# Fitting a minibinder to an IS200-like transposase domain

The surface this binder covers is an exposed strand edge flanked by helices, on a bacterial transposase IS200-like domain-containing protein. The 63-residue minibinder pairs its first strand with that edge and lays its tail loop against a neighboring helix. Nothing here is measured; every structure and outcome is predicted.

Target sequence: MARPLRLEYENAVYHVTSRGNSGTEIFIEDVDREHFLEVLANAIDRFGWICHAYCLMATHYHILIETSEPNLSRGMRHLNGVYTQWFNRQHARFGHLVQGRFKSILVEKESYLLELAHYIVINPVR

Starting binder: QEKPMVGFFPTKEPDGRYRIAEIFDEGDDEVSIRVTEKSFDTREEALEYVRENYGLPPAFRLR

Predicted complex (target, then binder):
Amino acid sequence: MARPLRLEYENAVYHVTSRGNSGTEIFIEDVDREHFLEVLANAIDRFGWICHAYCLMATHYHILIETSEPNLSRGMRHLNGVYTQWFNRQHARFGHLVQGRFKSILVEKESYLLELAHYIVINPVR
Amino acid sequence: QEKPMVGFFPTKEPDGRYRIAEIFDEGDDEVSIRVTEKSFDTREEALEYVRENYGLPPAFRLR
């Protein structure tokens, strides 16, 4: 039948992860991270989001997003699409930069902030 | 001399105050975390500090 639908809620907090295709770096230079944050800021304003945290690693990013409307997927499509278009122009690339389906986990604000810290700190490069 | 911050998250300390954990890229998929000495009464104040002190656009709004 249909693919499983992503549940989206108003006034919810999500830990969202997007990853580059095939291990591709999505942030190569400092200007890439700076521009990503500009695009994210526009998404926050456009979709009524609050960003509680972010971490921009070379091949993937984590963001902790609170939504006021059930619009996570629409906002993520905007964020990833606009950033990809810029990145491709900036780096003379074509095609998709990030995997098409982002990962999202519905979280409780206070407990997940502690877990995010643990994930980053206790999972160093082997 | 100073590495760029690649991320942040607010943390709540046992004393009930909030601080910012700053995340720095150490290369080779390693990060380091530095918790600010400055603390705040509320999460919103801590996030406002981030917006003002790390050059984030105004749309990173706190309530």

Every swap is in the binder. Each variant is made from, and compared with, the working design, meaning the best one so far.

## The paired strands and the binder's sheet

The first variant is F8Y+R43Q. Binder F8 packs against target H52, A53 and Y54, sharing a backbone hydrogen bond with the last, while binder R43 sits near the like charge of target K109. I read the pair as a predicted loss for binding. No reliable pose emerges, so the cause stays open.

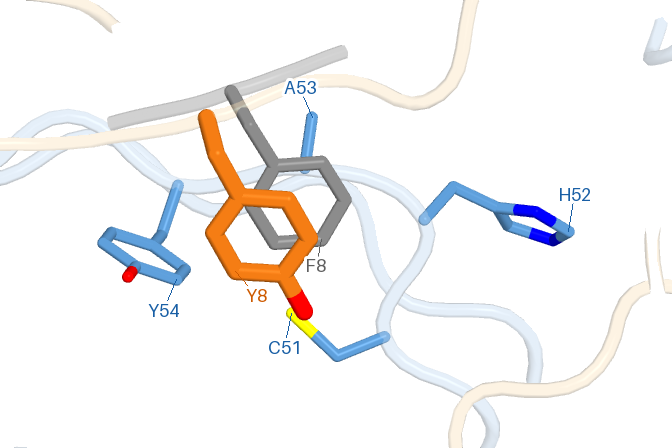
F8Y beside target H52, A53 and Y54, with the old side chain gray, the new one orange and target residues blue. In every panel, a dashed line is a polar contact in that particular model; only those that persist from model to model count as bonds in the text.

V31P changes a third-strand valine that rests on target M57. The binder's predicted hold is essentially unchanged. Proline keeps that contact and reaches target P124 without evident benefit, so the starting binder remains the working design.

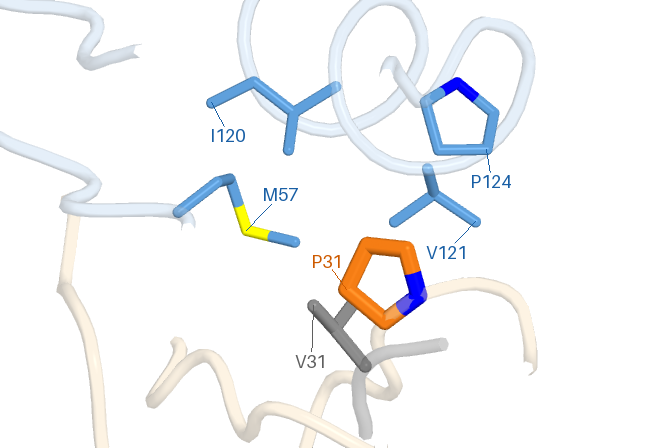
V31P with target M57, I120, V121 and P124.

P10I replaces a first-strand proline that grazes target H52 and L113. The modelled interaction benefits greatly, and the swap is kept. Isoleucine itself only brushes target H52 and E110, but the pose shifts: binder F9 moves from target A117 to Y112 and L113, and binder D29 gains a backbone hydrogen bond with target V121. Removing proline's backbone constraint may let the sheet settle differently.

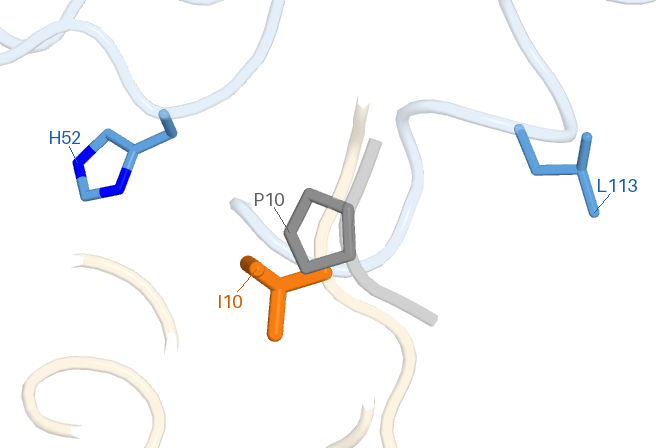
P10I with target H52 and L113.

Next comes V31Y+L56F. Binder V31 now touches target M57, I120 and I122 and bonds to the backbone of target V121 and N123; binder L56, in the tail, lies on target Y54. This looks to me like a large loss in predicted binding. Phenylalanine adds target L37, but the pose shifts and the backbone bonds at binder positions 29 and 31 disappear. Extra bulk at either site could be responsible.

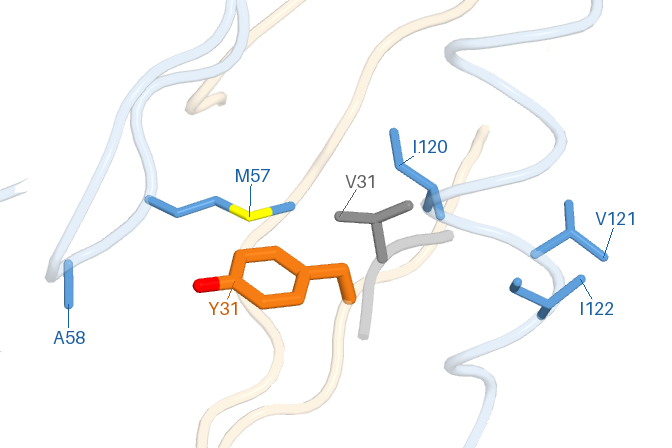
V31Y with target M57, I120, V121 and I122.

## The tail loop and the third strand

A59N alters a tail alanine that sits against target A41. With it, the computed hold loosens. Asparagine hydrogen-bonds to target N42 and the tail gains backbone bonds to target C51, yet in the shifted pose binder F8 leaves target H52 and A53. The new bonds seem to come at the expense of packing elsewhere.

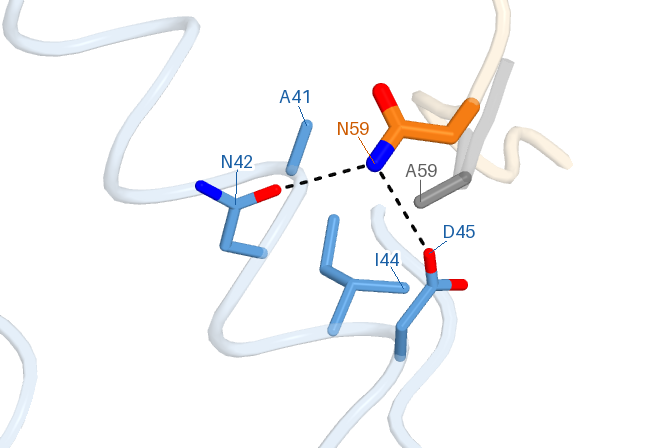
A59N with target A41, N42, I44 and D45.

V31P+V35I changes two third-strand valines: V31, with its packing and backbone bonds around target M57 and I120 to N123, and V35, which skims target V125. The predicted interaction benefits, and both swaps join the working design. Proline lies on target M57 and I120, while isoleucine has no lasting contact. As the pose shifts, binder D25 gains a salt bridge to target R33, and binder F9 returns to target A117. V31P alone is neutral in the starting binder, so the gain may come from V35I, from the pair, or from proline acting differently once P10I is present.

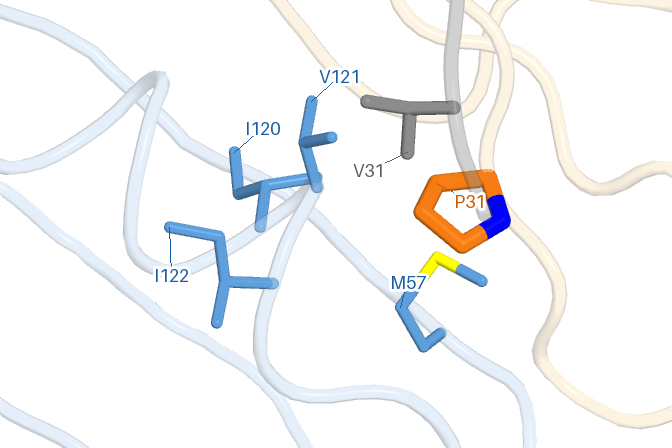
V31P with target M57, I120, V121 and I122.

In F60K+L62V, the tail's F60 starts nestled among target L40, A41, I44, C51 and Y54, and its L62 on target I50. As I see it, predicted binding takes a heavy loss. Neither new residue keeps a steady contact. A charged lysine probably suits this hydrophobic patch poorly, though the shorter valine may contribute.

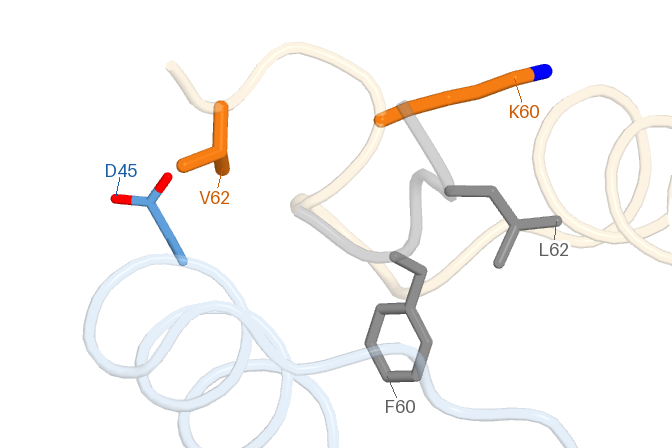
F60K+L62V near target D45, with the old binder laid onto the new pose.

## The binder's helix and first strand

V50A trims a helix residue with no stable target contact. The modelled hold loosens. Alanine makes no such contact either, but binder D29 loses target M57, A58 and T59. The valine may support the binder's own fold and so affect the interface indirectly.

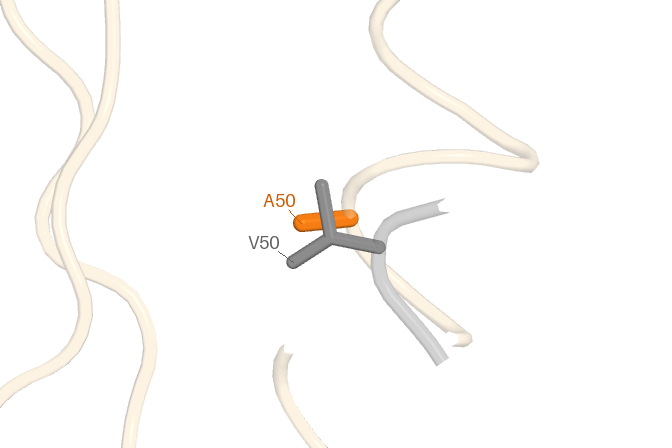
V50A, with no target residue close enough to draw.

F8M replaces the ring that spans target H52, A53 and Y54. The interaction is predicted to suffer. Methionine keeps the backbone bond and packing with target Y54 but gives up the other neighbors. A flexible chain apparently covers this stretch less well than a flat ring.

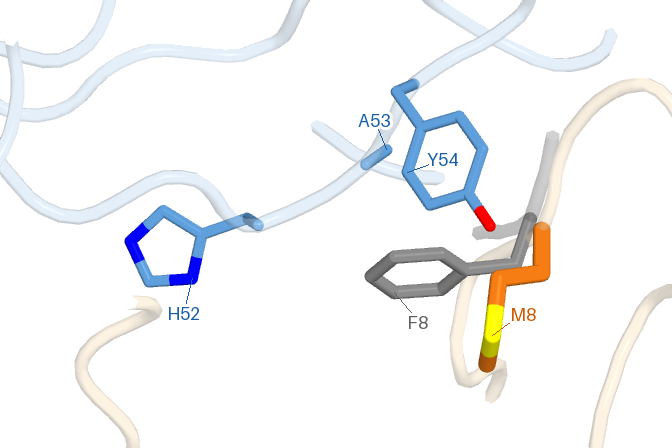
F8M with target H52, A53 and Y54.

F8H+I23V changes the same ring along with second-strand I23, which touches target C55 and I120. I take this as a large predicted loss. The complex has no trustworthy pose, so contacts cannot explain it. A more polar ring and a shorter side chain might each weaken hydrophobic packing.

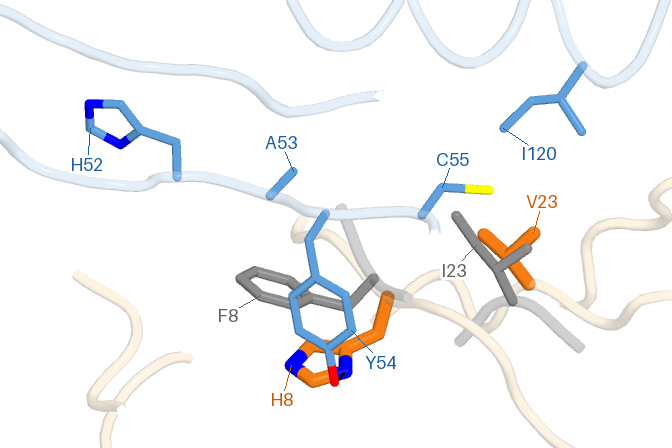
F8H+I23V with target H52, A53, Y54, C55 and I120.

## The flanking target helices

F9Y+P57L acts on both flanks: binder F9 meets target L116 and A117, and the tail's P57 meets target A41. The expected hold slackens. Tyrosine retains only target A117, leucine moves to target L37, and binder A59 and F60 lose some helix packing. Proline may have been shaping the tail, or the added hydroxyl may fit poorly.

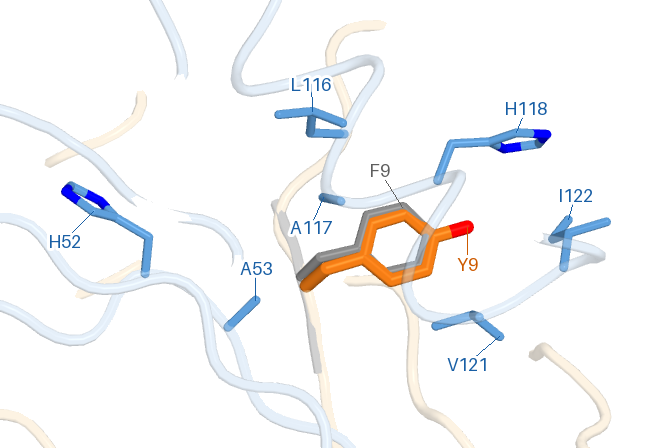
F9Y with target A53, L116, A117 and V121.

K12R+A59D changes a first-strand lysine that grazes target L113 and the alanine now lying on target A41 and I44. The computed interaction suffers badly. Neither replacement finds a steady partner. Aspartate might be repelled by target D45, and the earlier asparagine also suggests that larger polar groups fit poorly here, but K12R cannot be cleared.

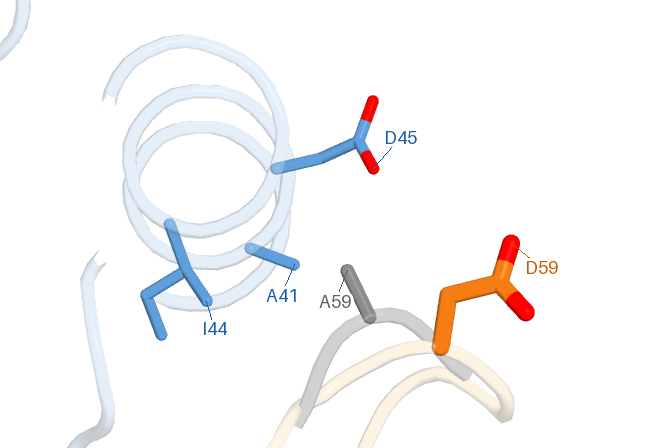
A59D with target A41, I44 and D45.

## The loops and the rim of the interface

D28N+R51H alters a loop aspartate that brushes target V125 and a helix arginine with no settled target contact. To my eye, this is a large gain in predicted binding, and both swaps are carried forward. Histidine hydrogen-bonds to the backbone of target C51, while asparagine has no steady contact. The new bond is a plausible reason, although removing either charge could also matter.

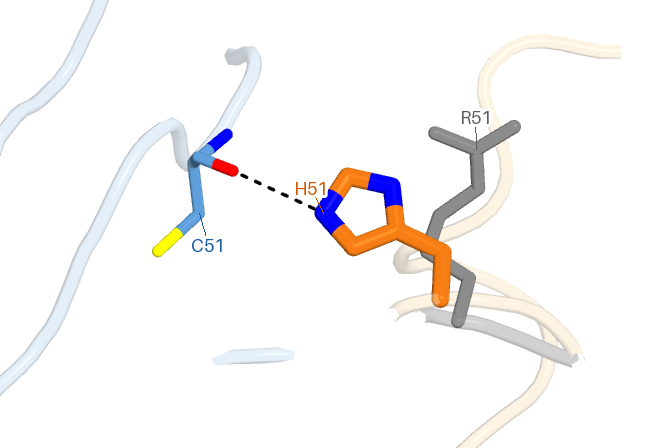
R51H with target C51.

E30A+P57Y pairs a third-strand glutamate that skims target M57 with the tail proline resting on target E38 and A41. The predicted hold loosens sharply. Alanine still skims target M57, tyrosine only grazes target L37 and Y54, and binder A59 and F60 lose target A41 and L40 respectively. As with P57L, the tail may need its proline, though neither variant isolates that swap.

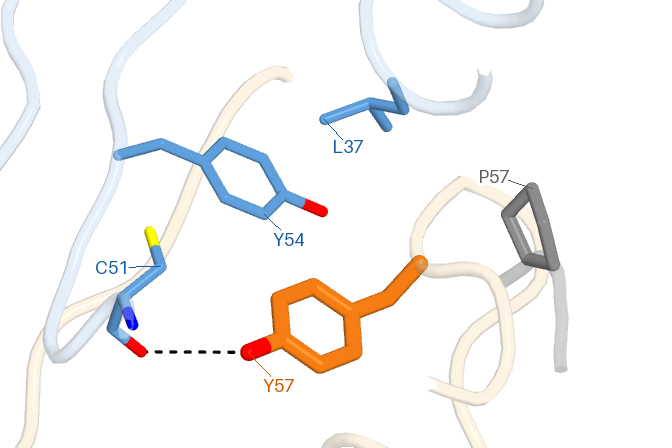
P57Y with target L37, C51 and Y54, with the old binder laid onto the new pose.

D25N+D29Y replaces two aspartates. Second-strand D25 forms the salt bridge to target R33; loop residue D29 lies against target M57, T59 and H60, hydrogen-bonding to target A58 and T59. The modelled interaction suffers greatly. Asparagine hardly reaches target R33, and tyrosine holds no contact. Losing the charge pair and a compact hydrogen-bond acceptor probably explains this, in unknown shares.

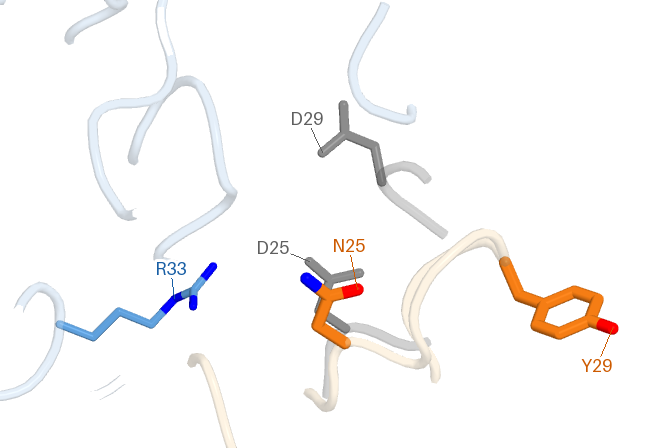
D25N+D29Y with target R33, with the old binder laid onto the new pose.

K12L revisits the lysine at the fringe of target L113. I see a non-event for predicted binding, and the working design keeps lysine. Leucine touches that target residue just as lightly, probably too lightly for its hydrophobicity to help.

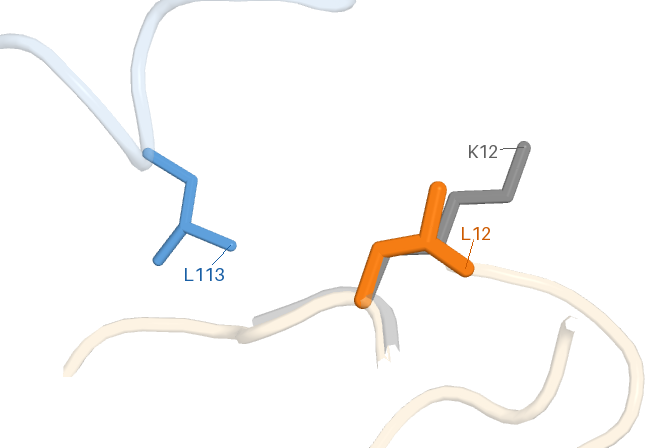
K12L with target L113.

## Along the target's strand edge

L47Q+F60L changes a helix leucine lying on target H52 and the tail ring set among target L40, A41, I44 and C51. The computed hold weakens greatly. Glutamine makes no lasting contact, and the new leucine meets target L37, L40 and A41 but misses I44 and C51. Binder F8 also loses target H52 and A53. Both swaps plausibly thin the hydrophobic packing.

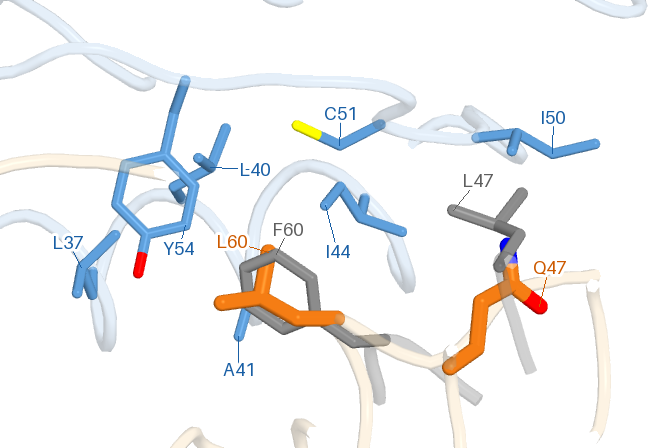
L47Q+F60L with target L37, L40, A41, I44 and C51.

V6Q alters a first-strand valine that leans on target R33 and shares a backbone bond with target L56. The predicted interaction suffers severely. Glutamine preserves both contacts, yet binder D29 loses target M57, A58 and T59. The longer polar chain may disturb the seating of that loop.

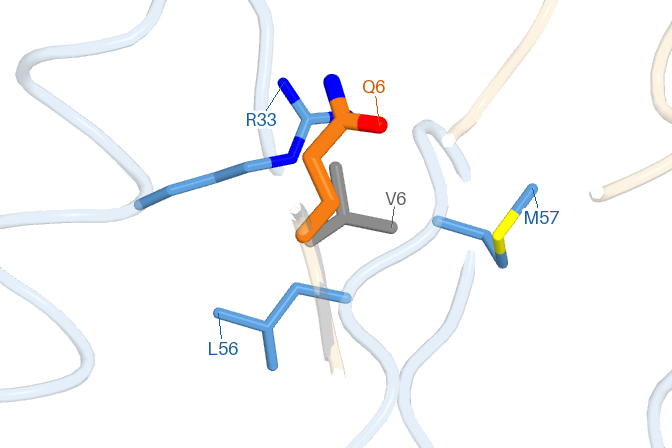
V6Q with target R33, L56 and M57.

## The whole interface

The best design carries P10I+D28N+V31P+V35I+R51H. It is predicted to bind far better than the start, with a confidently modelled interface.

Final binder: QEKPMVGFFITKEPDGRYRIAEIFDEGNDEPSIRITEKSFDTREEALEYVHENYGLPPAFRLR

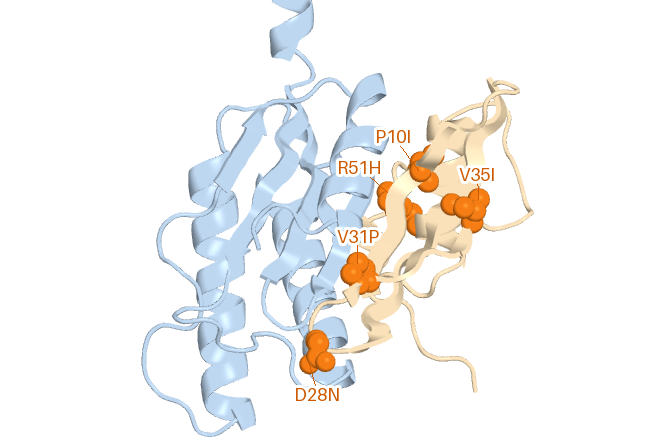
The final complex, with the target pale blue, the binder pale orange and side chains that differ from the start as orange spheres.

The predictions favor a binder strand paired with target Y54 and L56, carrying a compact valine at binder position 6 and phenylalanine at 8. Hydrophobic support comes from binder F9, I23, P31 and L47. In the tail, they favor phenylalanine at 60 against the patch around target L40 and I44, with a small alanine at 59 and probably proline at 57.

The favored polar anchors are binder D25 opposite target R33, binder D29 at target A58 and T59, and binder H51 at the backbone of target C51, though each is tested only in a paired swap. Isoleucine is strongly preferred to proline at binder position 10, despite little direct contact.

The predictions argue against placing polar or charged groups on the hydrophobic patches, trimming binder V50, or accepting a new local contact that unseats binder F8, D29 or F60.